Scientist: The target is a Cupin 2 conserved barrel domain-containing protein from Streptomycetaceae: MPKVSKQSATNVQEFGPVTDRREEMNGYTVEFVSFGADADLDGPLQSLPDGKCQCPHWGYVIAGRMRFVFADHEEVYEAGDAFYQPPGHRPYVDGGTELLQFSPTDALARTEQAIIDWMGRQQDGTP

The starting binder is this antibody Fv: VH: QVQLQESGPGLVKPSQTLSLTCSFSGFSSKDPSASAGWIRQPSGKGLEWLAYILFDDDKLYNPSLKSRLTISKDTSKNQVSLKITSVTAADTAVYFCARRTFNFSEYWGQGTLVTVSS VL: DIQMTQSTSSLSASVGDRVTITCRASQRIGYGLAWYQQKPGKAVKLLIYYASVLASGVPSRFSGSGSGTDYTLTISSLQQEDFATYFCQQSYNNYRTFGQGTKLEIK

A model of the two together, with the target as the first chain:
């Protein structure tokens, strides 16, 4: 696959109000992410270092607005911004946001597995 | 309380178009955290996923059947519909609608039998 | 597409037994796996999603495990109401393939 678009992506994942259309390309996962409502990862990320995602992202905001919290500052990204988000970030994304994102596939998978493990602990009632 | 109810013709002749409707309550097809779709089960056989329609009207089809399937929704009526063109005896099955969250079918209807016969 | 194989089509067990049902994917699917229960005359019920997360209202005797290509559903102490057919499903790609099912029969 030398290219991917929102319509051609072979893998469509849903995470509540978030629809993620993705393709793996040469060690990276390329994602078109649509936010149907305001979203954050505060709950799922609380078991990670400083409550933050460790997967780096490169991307571009197609529409909307998002705020990311880092160790010592915050950054606001709006439509038309290209970005790099280093490890150690916590997202707050406005509903209506559309973005294109590139992440190392293995790093993304580790963050997703940590979130799944957290969800399993919540079902067991583990504090 | 989430509820889903399938409605279909019961009997369809070969080569005709099969039309199914799912009426639901307890969630809206505009809900960005949910989607609705269709699964079928031929008699004595396993389940086969057919199609979903997402809150933003994007559609996912089983690639093996895509050329014959059309899914649509009517948000004012809380209904999701499926059409299957050019049916044959192989399309005889129980058809289920389901509400999907987190990539998985969380709530299912009871199913409606459709028989394709001359 | 991704094929999902449930190698055991039928399994007999007694109330109180620990039962394990297996599912194998033709490629790695990570957390993209669910388990469903089907009983005659009843709506299909989601048991487990994301391979290991118990769905709301599902008894704690059910559990899911596995990663990569090999997945299991375990019932720790079989109850009379657990007589059913169990299906796995992958959600890794747009084929969303189901396993062929394992029918659990009470001895």
């Amino acid at each position: 696959m030398p290219k991917v678009s929102k319509q051609s992506a072979t893998n469509v994942q849903e995470f509540g109000p978030v629809t993620d259309r993705r393709e793996e390309m040469n060690g990276y996962t390329v994602e078109f992410v649509s936010f149907g409502a305001d979203a954050d990862l505060d709950g799922p990320l609380q078991s990670l270092p400083d409550g933050k995602c460790q997967c780096p992202h490169w991307g571009y905001v197609i529409a909307g607005r998002m705020r990311f919290v880092f160790a010592d500052h915050e950054e606001v990204y709006e439509a038309g911004d290209a970005f790099y988000q280093p490890p150690g970030h916590r997202p707050y994304v406005d509903g209506g946001t559309e973005l294109l994102q590139f992440s190392p596939t293995d790093a993304l998978a580790r963050t997703e597995q940590a979130i799944i493990d957290w969800m399993g602990r919540q079902q067991d009632g583990t504090p | 309380q989430v509820q889903l109810q399938e409605s279909g013709p019961g009997l369809v002749k070969p080569s005709q178009t099969l039309s199914l409707t799912c009426s639901f309550s307890g969630f809206s097809s505009k809900d960005p955290s949910a989607s609705a779709g269709w699964i079928r089960q031929p008699s004595g056989k396993g389940l086969e996923w057919l199609a979903y329609i997402l809150f933003d009207d994007d559609k996912l089809y089983n690639p093996s059947l895509k050329s014959r399937l059309t899914i649509s929704k009517d948000t004012s009526k809380n209904q999701v519909s499926l059409k299957i063109t050019s049916v044959t005896a192989a399309d005889t099955a129980v058809y289920f609608c389901a509400r999907r969250t987190f990539n998985f079918s969380e709530y299912w209807g009871q199913g409606t039998l459709v028989t394709v016969s001359s | 597409d991704i094929q999902m194989t449930q190698s055991t089509s039928s399994l007999s067990a007694s109330v109180g037994d620990r039962v394990t049902i297996t599912c194998r994917a033709s490629q790695r699917i990570g957390y993209g796996l669910a388990w469903y229960q089907q009983k005659p005359g009843k709506a299909v019920k989601l048991l487990i999603y994301y391979a290991s997360v118990l769905a709301s209202g599902v008894p704690s005797r059910f559990s899911g495990s596995g990663s990569g290509t090999d997945y299991t559903l375990t019932i720790s102490s079989l109850q009379q109401e657990d007589f059913a057919t169990y299906f796995c499903q992958q959600s890794y790609n747009n084929y969303r393939t189901f396993g062929q099912g394992t029918k659990l029969e009470i001895k």

Where do they meet?

Colleague: The site covers a target strand from Asn11 to Phe15, neighboring loops and strands, and a helical face bearing Ile116 and Met119. All structures and binding outcomes here are computed, not measured. Antibody residues carry HC or LC for heavy or light chain and are numbered sequentially along each; unlabelled residues are the target's. Each mutant is compared with the reference, the best design so far.

Scientist: What does HC Arg100→Lys do in CDR-H3?

Colleague: Predicted binding is reduced. The arginine forms a salt bridge with Glu14. Lysine keeps the charge with less reach, which may matter, but this mutant cannot be modelled reliably enough to tell. The arginine stays.

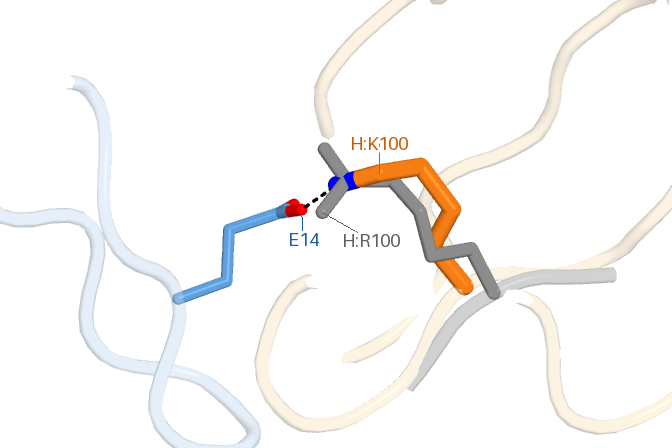
HC Arg100→Lys near Glu14, with the old side chain gray, the new one orange and target residues blue. The close-ups each come from a single predicted structure, whose polar contacts are dashed; only those that persist from model to model count as bonds in the text.

Scientist: And LC Ser91→Gln, in CDR-L3?

Colleague: Predicted affinity is much higher, making this the reference. Both residues hydrogen-bond to Gln13 through their backbone, so that contact doesn't explain it. Elsewhere, HC Phe55 gains packing on Ser34 and Phe35, and HC Phe102 on Pro17, while HC Pro32 and HC Ser33 lose contacts. The benefit may be indirect.

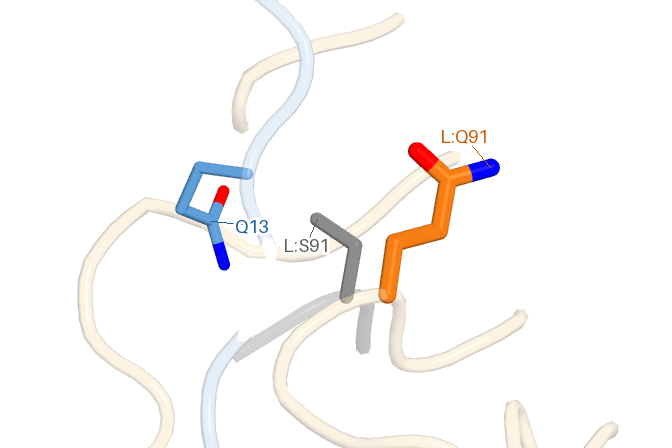
LC Ser91→Gln beside target Gln13.

Scientist: What about LC Ser52→Arg in CDR-L2?

Colleague: It lowers predicted affinity and is dropped. Serine only grazes Ile116, whereas arginine packs against it and forms a salt bridge with Asp117. However, LC Tyr31 loses its hydrogen bond to Glu112, and an exposed salt bridge may not repay that.

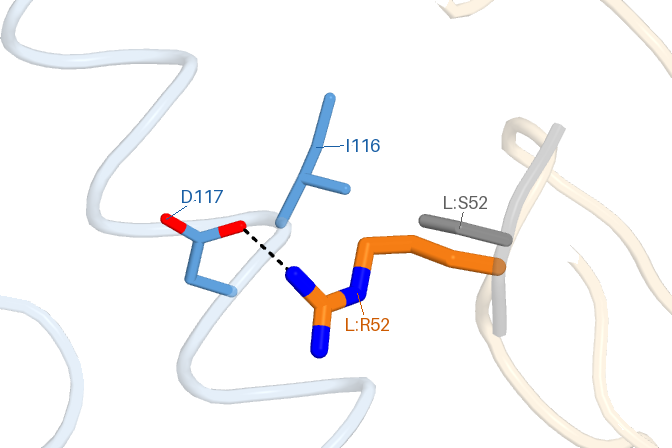
LC Ser52→Arg with target Ile116 and Asp117.

Scientist: How does HC Asp56→Ser/LC Tyr92→Leu fare?

Colleague: Predicted binding is reduced, so neither is kept. In CDR-H2, serine gives up the aspartate's salt bridge to Arg21. The leucine still rests against Asn11, adding Gln13 packing and a backbone hydrogen bond with Val12. The lost charge pair is a plausible cause, though the substitutions aren't separated.

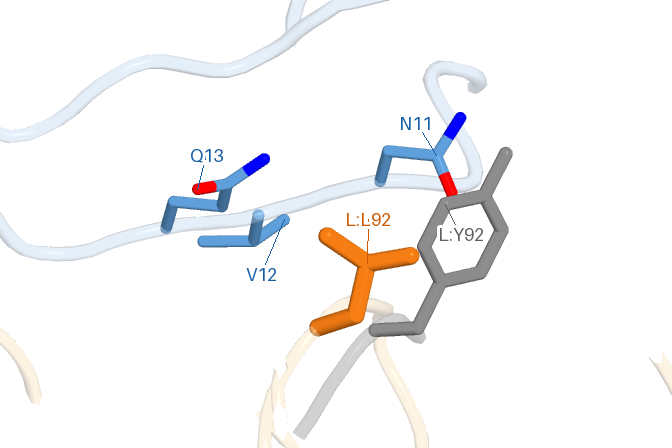
LC Tyr92→Leu with target Asn11, Val12 and Gln13.

Scientist: And HC Phe102→Leu/LC Tyr50→Val?

Colleague: Predicted affinity is far lower, and the reference stands. The phenylalanine covers Gly16, Pro17, Gly36 and Ala37; leucine keeps only Gly16. The tyrosine hydrogen-bonds to the Glu14 backbone and lies against Phe15, Ile116 and Met119, while valine hardly reaches the target. Both surfaces seem suited to broad rings, but either loss could dominate.

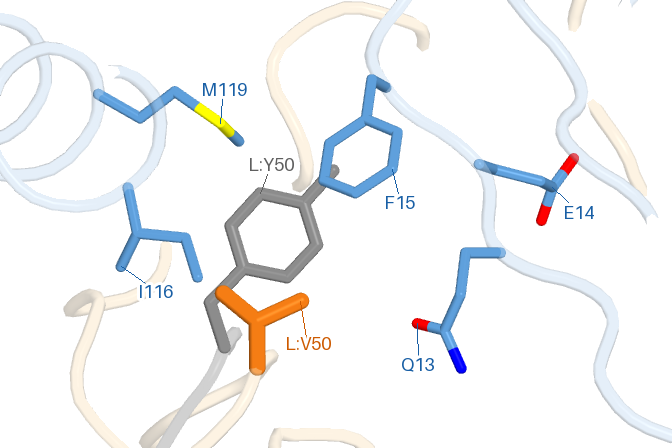
LC Tyr50→Val with target Glu14, Phe15, Ile116 and Met119.

Scientist: What happens with LC Val53→Trp/LC Gln91→Tyr?

Colleague: Predicted binding is sharply reduced, and both are discarded. Tryptophan extends valine's Met119 contact to Gly120 and Gln123, and tyrosine retains the backbone bond to Gln13. But LC Tyr49 loses Met119, and LC Tyr31 loses its Gln13 packing and Glu112 hydrogen bond. The added bulk may displace these neighbors.

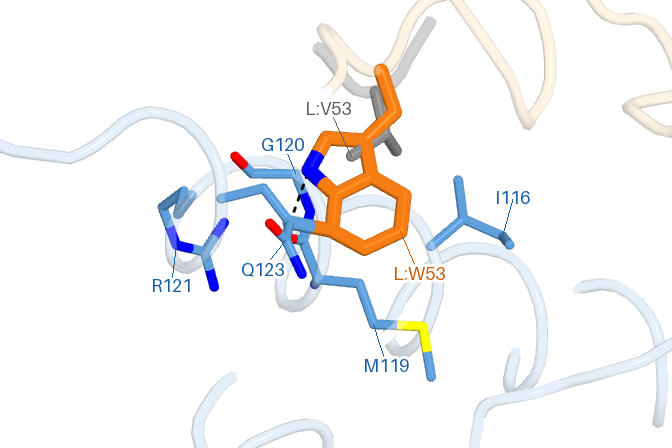
LC Val53→Trp with target Met119, Gly120 and Gln123.

Scientist: How about HC Thr101→Lys/HC Phe102→Tyr?

Colleague: That mutant has much lower predicted affinity and is set aside. Neither residue at HC 101 contacts the target consistently. Tyrosine keeps Gly16 and Pro17 but loses Gly36 and Ala37, and HC Phe55 comes off Phe35. The hydroxyl may fit poorly against these loops, although the added charge could also contribute.

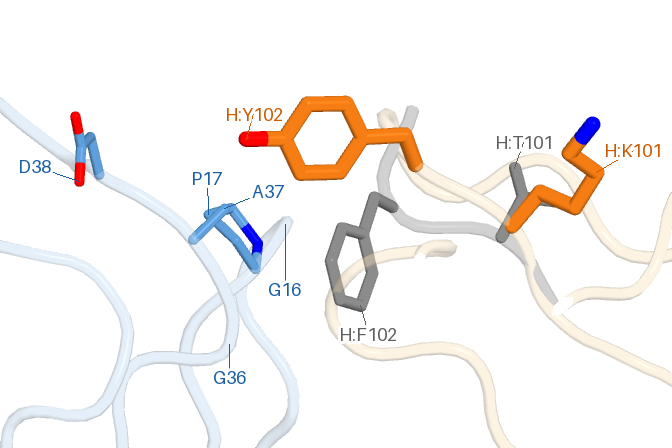
HC Thr101→Lys/HC Phe102→Tyr with target Gly16, Pro17, Gly36 and Ala37.

Scientist: And LC Ala55→Tyr/LC Arg96→Phe?

Colleague: Predicted binding is greatly reduced, so the reference holds. LC 55 merely brushes Gln123 either way. The CDR-L3 arginine donates a hydrogen bond to the Val12 backbone, which a phenyl ring cannot do. Heavy-chain contacts also rearrange, with HC Phe55 leaving Ser34 and Phe35, so that bond may be only part of the cost.

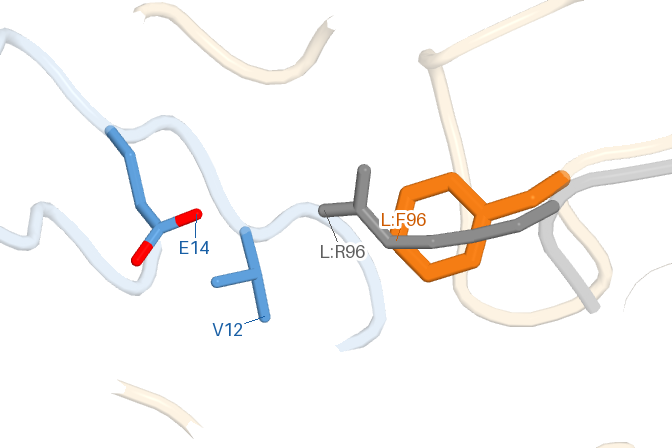
LC Arg96→Phe with target Val12 and Glu14.

Scientist: What does HC Ala34→His/LC Tyr31→Arg give?

Colleague: Far lower predicted affinity, and neither carries forward. In CDR-H1, histidine reaches further than alanine, hydrogen-bonding to Thr19 and the Gly16 backbone. In CDR-L1, though, the tyrosine contacts Gln13, Phe15, Glu112 and Ile116, and arginine retains only Ile116. Losing a ring that spans strand and helix may outweigh the gains, or histidine may itself be crowded.

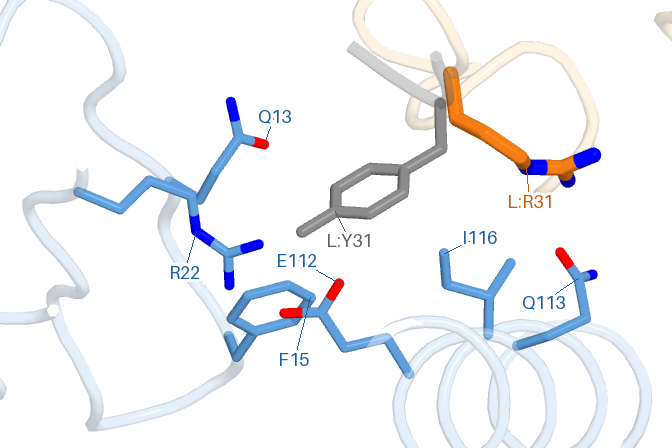
LC Tyr31→Arg with target Gln13, Phe15, Glu112 and Ile116.

Scientist: What about HC Ser35→Asn/LC Val53→Ile?

Colleague: Predicted binding is strongly reduced, and both are dropped. Asparagine hydrogen-bonds to Glu14 as serine does, and isoleucine spreads from Met119 to Ile116, Gly120 and Gln123. HC Phe102 loses Ala37, but the contacts don't account for so large a fall.

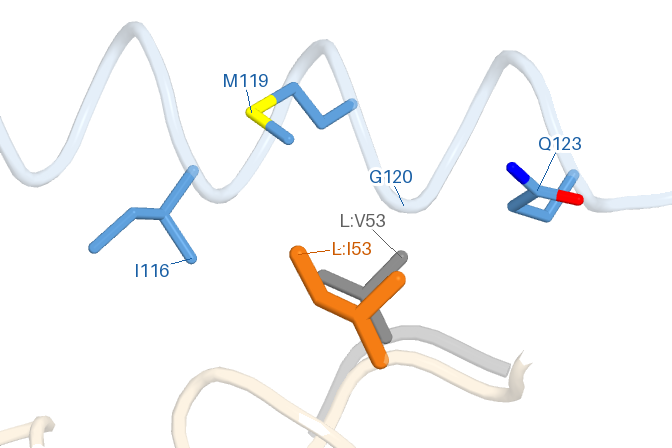
LC Val53→Ile with target Ile116, Met119, Gly120 and Gln123.

Scientist: And HC Asp58→Gln/LC Asn93→His?

Colleague: Predicted binding is improved, and this becomes the reference. Glutamine trades the Arg21 salt bridge for a hydrogen bond and also reaches the Lys6 backbone. Histidine sits against Thr10, as asparagine does, while LC Tyr92 gains a backbone bond to Gln13 and LC Asn94 gains Val12 packing. A charge at HC 58 appears dispensable, but either substitution could supply the gain.

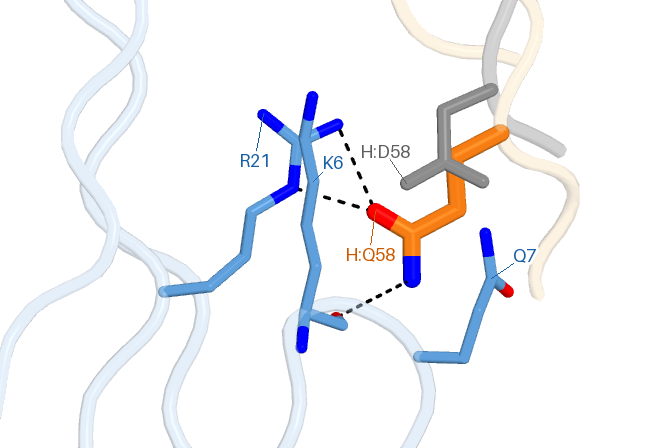
HC Asp58→Gln with target Lys6, Gln7 and Arg21.

Scientist: How does HC Phe102→Trp/HC Phe104→Trp compare?

Colleague: Its predicted affinity is much lower, so both phenylalanines stay. HC Trp102 loses Gly36, while HC Trp104 keeps Phe15, Gly16 and Met119 and adds Glu14. That glutamate gains a hydrogen bond from HC Tyr52 but loses its salt bridge with HC Arg100. The larger rings may disrupt this pairing.

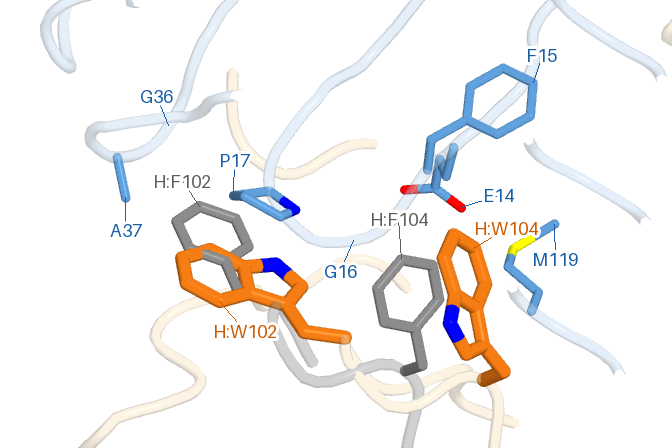
HC Phe102→Trp/HC Phe104→Trp with target Glu14 through Pro17, Gly36, Ala37 and Met119.

Scientist: And HC Leu54→Trp/LC Tyr31→Thr?

Colleague: Predicted binding is reduced, leaving the reference in place. Where leucine skims the strand, tryptophan meets Val12 and hydrogen-bonds to Glu14. Threonine, however, gives up the tyrosine's packing and its hydrogen bonds to Arg22 and Glu112, probably being too short. HC Gln58 also loses its bond to Arg21, so both chains may contribute.

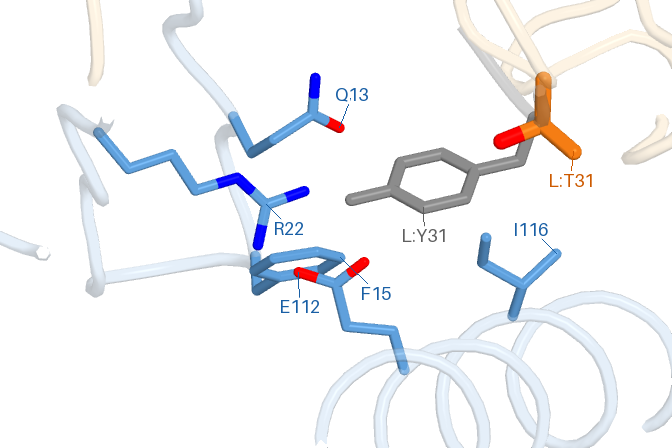
LC Tyr31→Thr with target Phe15, Arg22, Glu112 and Ile116.

Scientist: What happens with LC Ser52→Ile/LC Asn94→Lys?

Colleague: Predicted affinity is higher, and both join the reference. Isoleucine makes a hydrophobic contact with Ile116, which serine scarcely reaches. Lysine preserves asparagine's contacts with Ala9, Thr10 and Val12 and extends to hydrogen-bond with the Gln7 backbone. Either could help. LC Tyr31 exchanges Phe15 and Glu112 for Gln113, so its Glu112 bond appears not to be essential.

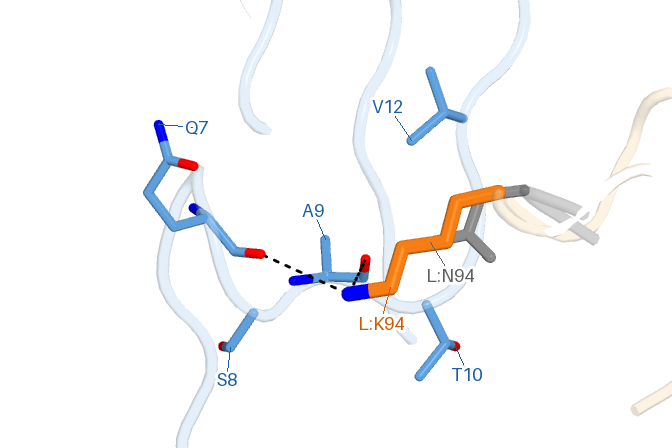
LC Asn94→Lys with target Gln7, Ala9, Thr10 and Val12.

Scientist: And LC Arg96→Lys?

Colleague: Predicted binding is essentially unchanged, and arginine is retained. Lysine makes the same hydrogen bond to the Val12 backbone, suggesting that either donor serves. Nearby contacts shift with little net effect, including loss of the bond between LC Lys94 and Gln7.

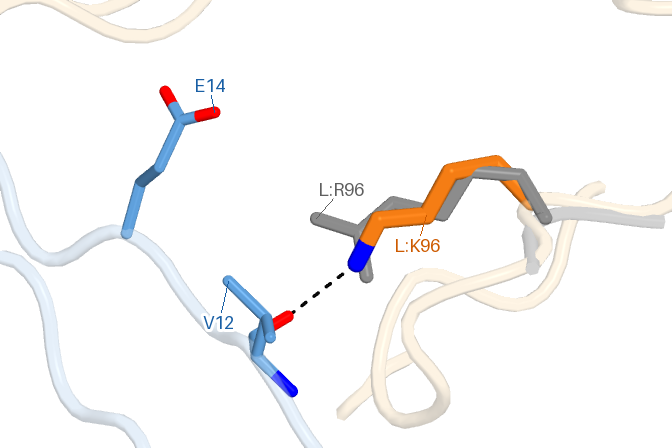
LC Arg96→Lys with target Val12 and Glu14.

Scientist: Which design ranks highest overall?

Colleague: The one carrying HC Asp58→Gln/LC Ser52→Ile/LC Ser91→Gln/LC Asn93→His/LC Asn94→Lys, whose predicted affinity is far higher than the start's: VH: QVQLQESGPGLVKPSQTLSLTCSFSGFSSKDPSASAGWIRQPSGKGLEWLAYILFDDQKLYNPSLKSRLTISKDTSKNQVSLKITSVTAADTAVYFCARRTFNFSEYWGQGTLVTVSS VL: DIQMTQSTSSLSASVGDRVTITCRASQRIGYGLAWYQQKPGKAVKLLIYYAIVLASGVPSRFSGSGSGTDYTLTISSLQQEDFATYFCQQQYHKYRTFGQGTKLEIK

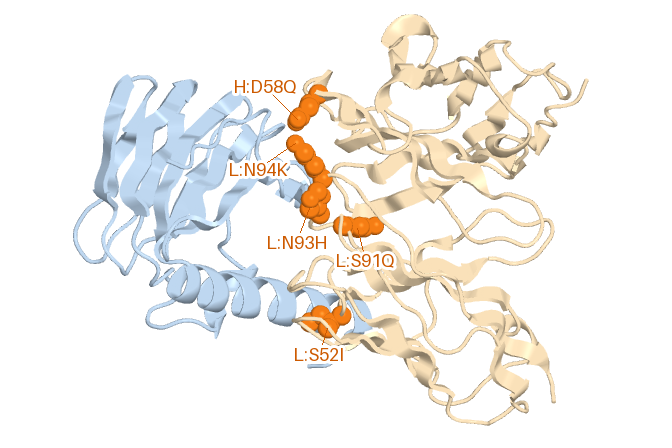
The final complex, with the target pale blue, the binder pale orange and side chains that differ from the start as orange spheres.

Scientist: What does this target want from a binder?

Colleague: The predictions favor polar partners along the strand and around Arg21. HC Arg100 and HC Ser35 hold Glu14, HC Asp56 and HC Gln58 engage Arg21, and arginine or lysine at LC 96 donates a hydrogen bond to the Val12 backbone. Glutamine at LC 91 is the only gain isolated to one substitution. HC Gln58 with LC His93, and LC Ile52 with LC Lys94, are supported only as pairs.

They also favor fitted aromatic rings: HC Phe55 and HC Phe102 around Gly36, HC Phe104 and LC Tyr50 against Phe15 and Met119, and LC Tyr31 on Ile116. Aliphatic LC Ile52 and LC Val53 add cover along the helix.

They disfavor lysine at HC 100 and arginine at LC 52. Less certainly, since the evidence comes from paired substitutions, they argue against replacing HC Phe102, LC Tyr31 or LC Tyr50, removing the charge at HC 56 or the donor at LC 96, and enlarging LC Val53. Extra contacts often accompany lower predicted affinity here, so judge a larger side chain by what its neighbors lose as well as by what it touches.